# Tuning a minibinder against ribosomal protein uS8

The target is small ribosomal subunit protein uS8.

Target sequence: MAVTRRSRQVGGSHTDDTTRSVPLCSRETTLFPNRAARPSSFLFPPYCRTGIMVRMNVLADALKSINNAEKRGKRQVLLRPCSKVIVRFLTVMMKHGYIGEFEIIDDHRAGKIVVNLTGRLNKCGVISPRFDVQLKDLEKWQNNLLPSRQFGFIVLTTSAGIMDHEEARRKHTGGKILGFFF

Starting binder sequence: DDDDDDDDDEAMFEFLKRLFKFMKKEGYNKEYIMEFFKEQAQFFARQGNIRLARMVIKLMLEFLQQ

Backbone model:
């Protein structure tokens, strides 16, 4: 069998990575076979321990305070700390008239927010934003998640920020479900 | 105070049940649904809302039996 096998095997040595250098920290560092000698951040992605979960816990606490204050018939509620996520969520609720205006108080710490309550808010809540919703599916989500088409809003976190589902439709963007109010 | 927390937990759980039913109806993968609700249960547990976290876990366990 005079095989031209050499011609079939030639490609192996010529396919070496003449590739340009790629950012090494993004791909090739994942090839570590042993965990004991690697940096801990490599074994524990930072998004699993920080950021999203902590910020959403602060938002969840704030919304719980609002729910409790509304059920007790209070006209105001004090929230702390002040965070960008809380302010944006409150802004969406205020735009639709579910809460009154709010004031941010600089106490040279994490800040405070005083929210005026109108009695129109029944419930608000937040979930972990893990599920992507495409624009084309947004109406289906609205119809299935809200108690009525006339009342309530789904709040999304998108690349363009936190907004309700109506604004997301106008901006032609999808996002992850963050919460609701009605 | 316990009654107030129950109402809030009930509203959130109803929202999550609607989300769960919708994900099943749309044909989402069973493992994807389970991972999503596992994340939600952890999220509520970290807030100290163990009651809601247990309600979500109970829903997940019922789904596993199907």
């Amino acid at each position: 069998m005079a095989v031209t096998r050499r011609s079939r095997q030639v490609g192996g040595s010529h396919t070496d990575d003449t590739t340009r250098s790629v950012p090494l920290c993004s791909r090739e560092t994942t090839l570590f076979p042993n965990r004991a000698a690697r940096p801990s951040s490599f074994l524990f992605p930072p998004y699993c321990r920080t950021g999203i979960m902590v910020r959403m816990n602060v938002l969840a606490d704030a919304l719980k305070s609002i729910n409790n204050a509304e059920k007790r018939g209070k006209r105001q509620v004090l929230l702390r700390p002040c965070s960008k996520v809380i302010v944006r969520f409150l802004t969406v609720m205020m735009k639709h008239g579910y809460i009154g205006e709010f004031e941010i108080i600089d106490d040279h710490r994490a800040g405070k927010i005083v929210v005026n309550l109108t009695g129109r808010l029944n419930k608000c809540g937040v979930i972990s934003p893990r599920f992507d919703v495409q624009l084309k599916d947004l109406e289906k989500w609205q119809n299935n998640l809200l108690p009525s088409r006339q009342f309530g809003f789904i709040v999304l976190t998108t690349s363009a920020g936190i907004m309700d589902h109506e604004e997301a439709r106008r901006k032609h963007t999808g996002g992850k479900i963050l919460g609701f109010f009605f | 105070d316990d009654d107030d927390d129950d109402d809030d937990d009930e509203a959130m759980f109803e929202f999550l049940k609607r989300l769960f039913k919708f994900m099943k109806k749309e044909g989402y993968n069973k493992e994807y649904i389970m991972e999503f609700f596992k994340e939600q249960a952890q999220f509520f547990a970290r807030q100290g809302n163990i009651r809601l976290a247990r309600m979500v876990i109970k829903l997940m366990l019922e789904f596993l039996q199907q």

All structures and effects on binding here are computed rather than measured, and each verdict reflects how a prediction model judges the interface.

## 1. F43Q

Binder F43, on helix 2, rests against target M53, M56, V126, I127 and S128. What happens when polar glutamine takes its place?

Predicted affinity is far lower, so the starting sequence remains the working design. The variant cannot be placed on the target with confidence. A flexible amide is probably a poor substitute for a broad ring on this largely nonpolar patch.

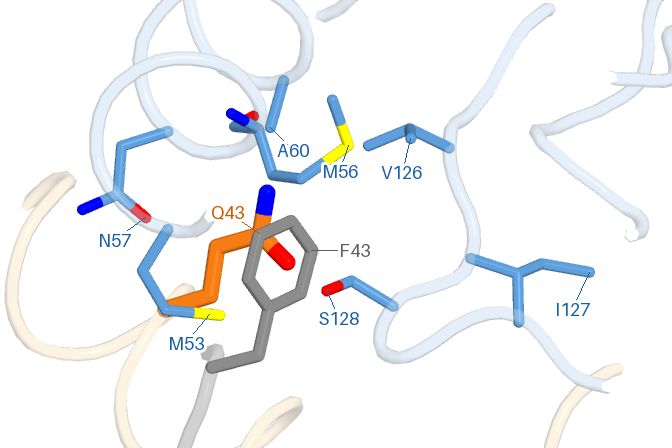
F43Q beside target M53, M56, V126, I127 and S128, with the old side chain gray, the new one orange and target residues blue. Throughout, dashed lines are the polar contacts of just the one model drawn; the text goes by what most predictions agree on, which may be fewer bonds.

## 2. F22M

On helix 1, binder F22 lies against target K140, W141 and N144. How does methionine compare?

The substitution brings a predicted gain and joins the working design. M22 touches the same three residues, while binder F15 gains target I154 and binder E26 gains target W141. The hydrogen bond from binder R18 moves from the backbone of target L146 to that of L145, and helix 2 gives up some packing. A flexible nonpolar chain may let its neighbors settle more closely than the rigid ring does.

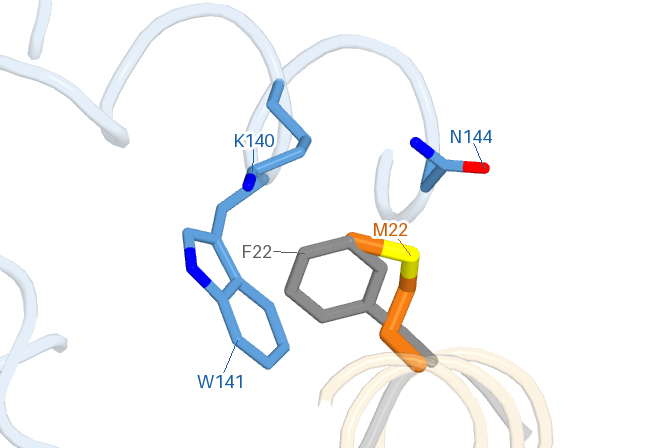
F22M with target K140, W141 and N144.

## 3. F15L

Binder F15 reaches from helix 1 into a hydrophobic cluster of target I127, L145, I154 and F180. What does leucine, also hydrophobic, do here?

It produces a large predicted loss, and F15 stays. No reliable bound arrangement emerges. Leucine is shorter and branched, so it probably cannot span the cluster as the flat ring does.

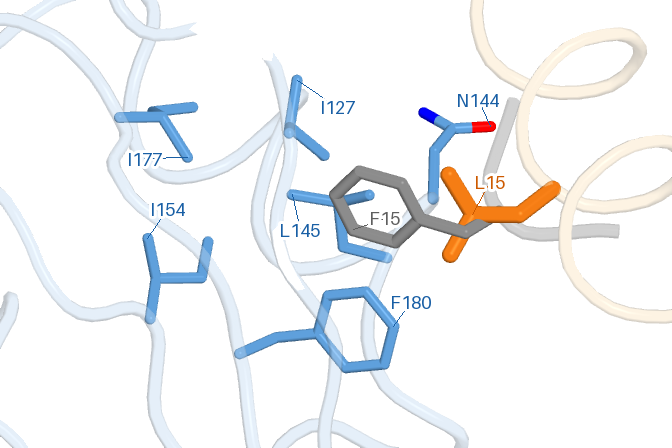
F15L among target I127, L145, I154, I177 and F180.

## 4. F44Y

Binder F44, on helix 2, only grazes target V126. What comes of adding a hydroxyl to its ring?

The variant scores below the working design and is set aside. Y44 forms a hydrogen bond to the backbone of target V126, but binder D8, M12 and Q40 lose their packing against target N67, I127 and P129, respectively. The new bond may not repay those losses and the cost of taking a hydroxyl out of water.

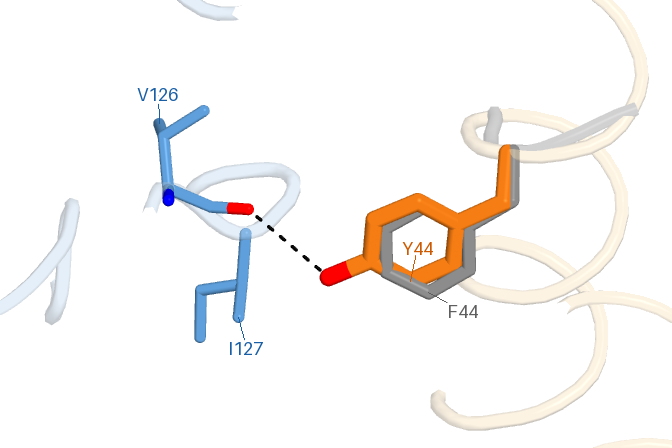
F44Y next to target V126 and I127.

## 5. Q42E

Binder Q42 sits on helix 2 without any lasting contact with the target. Does giving it a negative charge matter?

Predicted affinity is higher, and the working design now carries F22M+Q42E. E42 makes no persistent contact either. Nearby, binder Y32 and F36 regain target F131 and R130, respectively, and binder E39 hydrogen bonds to target S128, while some packing against target I127 and P129 disappears. Direct contacts do not explain the gain, though long-range attraction to this positively charged target could contribute.

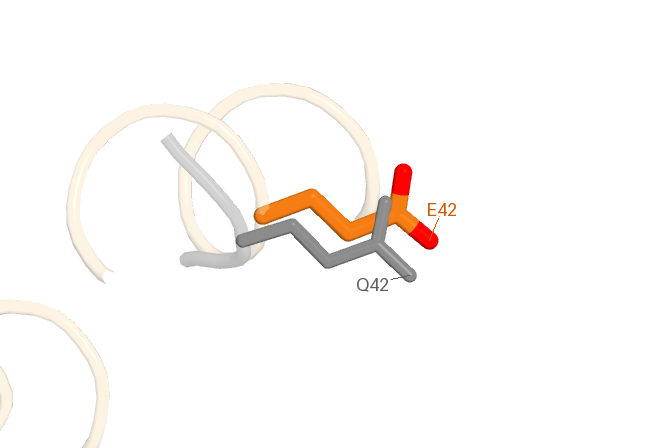
Q42E, with no target residue near enough to be drawn.

## 6. E26L

Binder E26, near the end of helix 1, leans on target K140 and W141 and forms a salt bridge with the lysine. How does nonpolar leucine fare in this mixed setting?

The change is computed to be strongly unfavorable, so E26 remains. The model finds no dependable placement for the variant. Leucine cannot pair with a positive charge, which suggests that the salt bridge helps anchor this end of the helix.

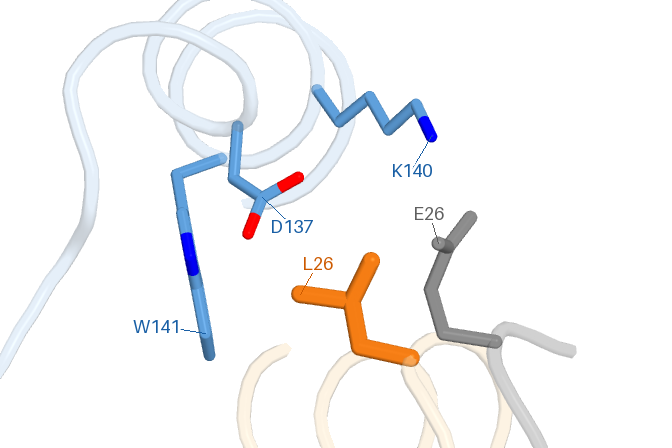
E26L near target D137, K140 and W141.

## 7. D4Y

At the other end of helix 1, binder D4 forms a salt bridge with target R72 and meets target K71 through packing and a backbone hydrogen bond. What if it becomes tyrosine?

The result is a predicted loss, and D4 is kept. Y4 lies against target K64 instead, and the salt bridge between that lysine and binder D5 disappears. This basic stretch of the target appears to prefer charge pairing to added aromatic surface.

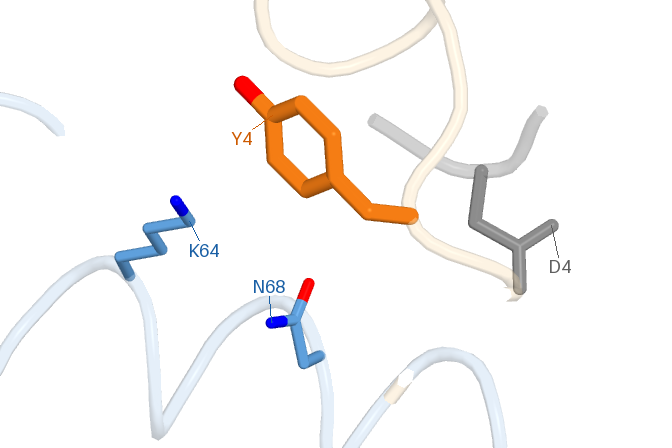
D4Y with target K64 and N68, the old binder overlaid on the new pose.

## 8. F43N

In the working design, binder F43 touches target M53, M56, I127 and S128. What does a small, polar asparagine make of this site?

It is predicted to destabilize the complex and is not adopted. N43 hydrogen bonds to target S128, including its backbone, but no longer reaches the methionines or I127. Those bonds may partly offset the missing ring, which could explain why the penalty is milder than with glutamine.

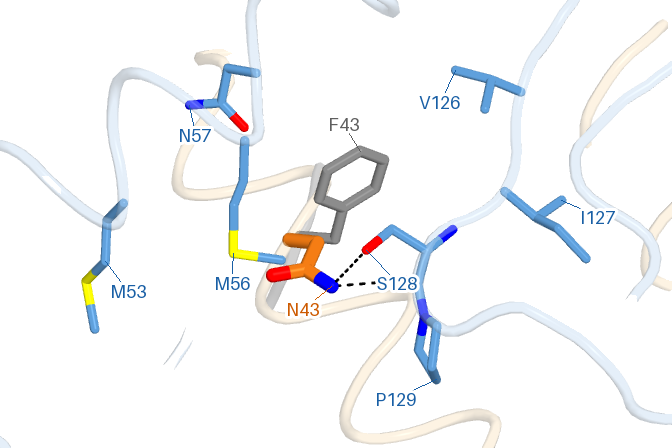
F43N beside target M53, M56, I127, S128 and P129.

## 9. F43L

Leucine offers a nonpolar alternative to binder F43 against the same target M53, M56, I127 and S128. Where does it rank?

It scores far below the working design, which keeps F43. The bound position is too uncertain to assign contacts. With glutamine, asparagine and leucine all falling short, the site seems to need the ring's size and shape, beyond hydrophobicity alone.

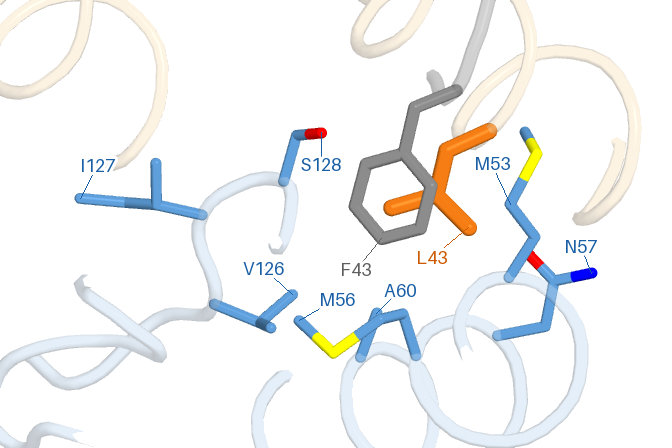
F43L with target M53, M56, V126, I127 and S128.

## 10. D7E

Binder D7, on helix 1, forms a salt bridge with target K123. What follows when the same charge sits one carbon farther out?

Predicted affinity is lower, and D7 stays. E7 has no steady partner, and binder M12, Y32 and F36 each lose some packing, although other contacts appear. The longer, more mobile side chain probably positions its charge less well for the lysine.

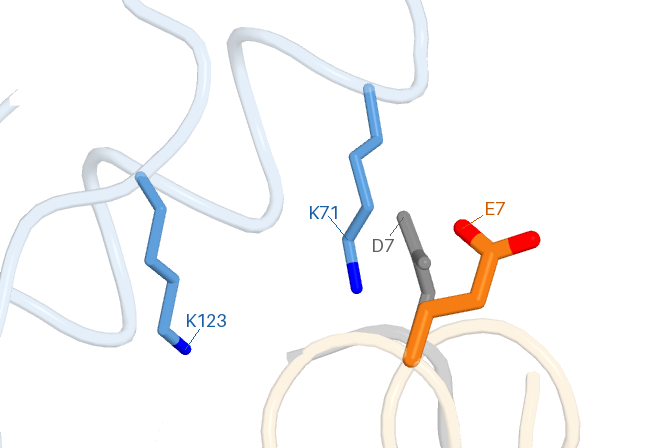
D7E near target K71 and K123.

## 11. F15Y

Binder F15 now nestles among target L145, I154, I177 and F180. How does tyrosine, which keeps the ring and adds a hydroxyl, compare?

The predicted loss is large, and the variant is dropped. Y15 retains target L145 and F180 but loses I154 and I177, and binder R18 no longer hydrogen bonds to the backbone of target L145. The hydroxyl likely keeps the ring from seating in this nonpolar pocket. Together with the leucine result, this suggests a close fit around phenylalanine.

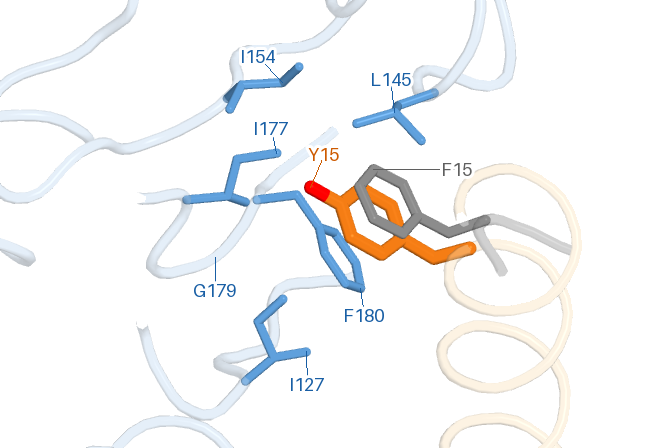
F15Y among target L145, I154, I177 and F180.

## 12. M23F

Binder M23, on helix 1, touches two aromatic target residues, F131 and W141. What happens when it becomes aromatic too?

The substitution is predicted to destabilize the complex greatly, so M23 remains. F23 still meets both rings, but the binder shifts, and binder D5 and D8 lose their salt bridges to target K64 and K71, respectively. Rigid bulk here may be accommodated only at the expense of distant contacts.

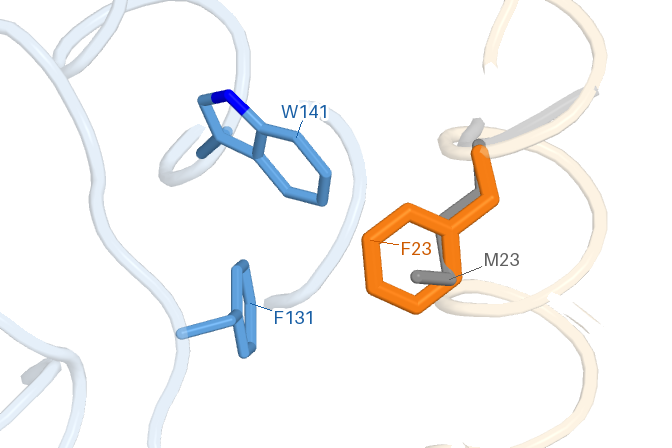
M23F with target F131 and W141, the old binder overlaid on the new pose.

## 13. L19E

One helical turn earlier, binder L19 contacts target F131, W141 and L145. What is the effect of placing a negative charge here?

Predicted affinity falls sharply, and L19 is retained. The prediction does not settle on a trustworthy complex. Glutamate would probably have to shed water among nonpolar side chains with no countercharge, a cost that the target's overall positive charge is unlikely to repay.

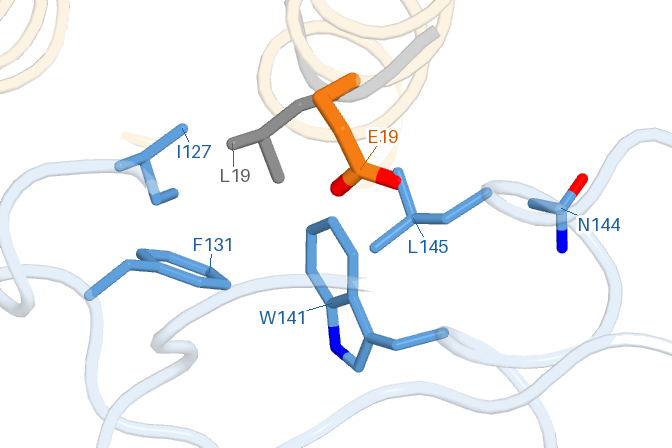
L19E near target F131, W141 and L145, the variant overlaid on the earlier design's pose.

## 14. E26D

Binder E26 pairs with target K140 and also rests against that lysine and target W141. Does shortening the acid change anything?

Predicted affinity is about the same, and the working design keeps E26. D26 preserves the salt bridge but loses the packing, and binder M23 and Y28 lose touch with target W141. Set beside the leucine result, this suggests that charge matters more than reach at position 26.

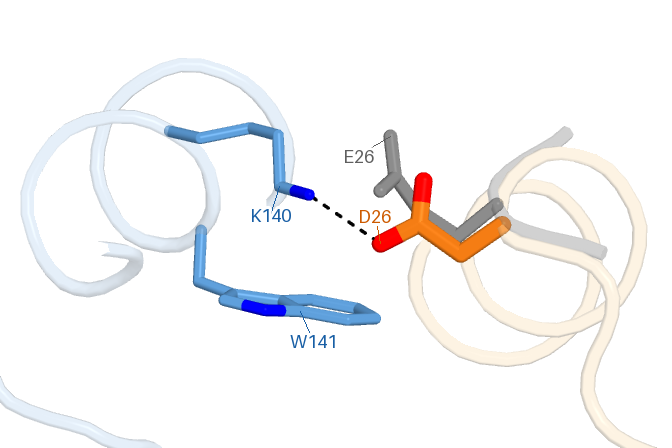
E26D beside target K140 and W141.

## 15. Q40L

Binder Q40, on helix 2, lies against target S128 and hydrogen bonds to its backbone. What does exchanging the amide for a hydrocarbon do?

The exchange is computed to be highly unfavorable and is not carried forward. L40 touches target I127 and S128, but its side chain cannot form the hydrogen bond. Binder E39 also loses its bond to target S128 and its packing against target R130. Extra nonpolar contact apparently cannot replace this polar network.

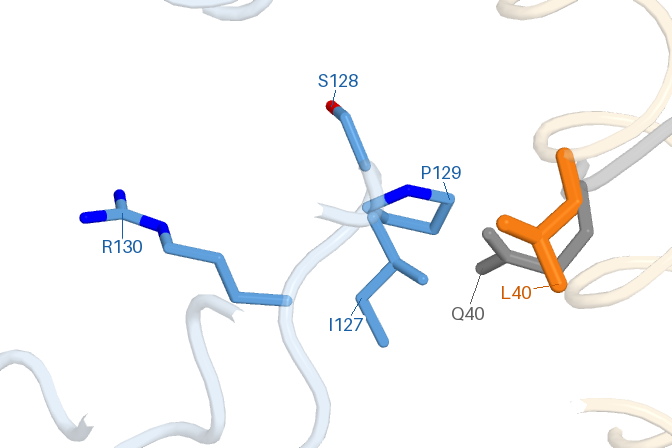
Q40L along target I127, S128, P129 and R130.

## The resulting design and what uS8 favors

The best design is F22M+Q42E, with a confidently modelled interface and a predicted affinity far higher than that of the starting binder.

Final sequence: DDDDDDDDDEAMFEFLKRLFKMMKKEGYNKEYIMEFFKEQAEFFARQGNIRLARMVIKLMLEFLQQ

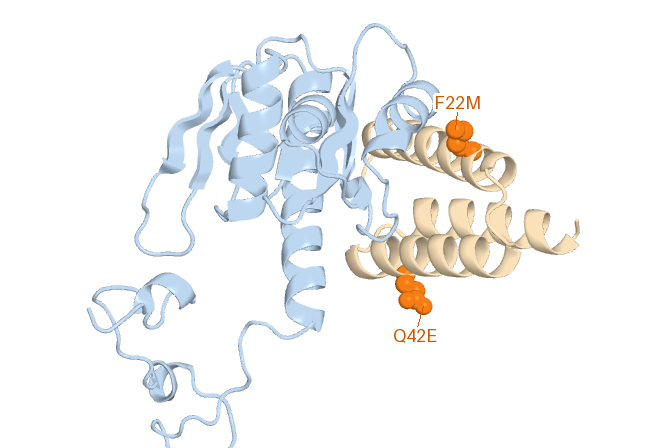
The final complex, with the target pale blue, the binder pale orange and the side chains from F22M+Q42E as orange spheres.

The predictions favor a closely fitted nonpolar core. Binder position 15 prefers phenylalanine for the pocket of target L145, I154, I177 and F180, and position 43 prefers it against target M53, M56 and I127. Around target F131 and W141, nonaromatic hydrophobic side chains do best: leucine at binder position 19 and methionine at 22 and 23.

Around that core, the predictions favor specific polar partners. These are aspartates at binder positions 4 and 7 for target R72 and K123, either acid at 26 for target K140, and glutamine at 40 for the backbone of target S128. Glutamate at binder position 42 appears to help indirectly.

The changes they disfavor in the binder are shrinking F15 or F43, adding a hydroxyl to F15 or F44, enlarging M23 to a ring, placing an acid at 19, and trading the salt bridges or hydrogen bond at 4, 26 and 40 for hydrophobic bulk.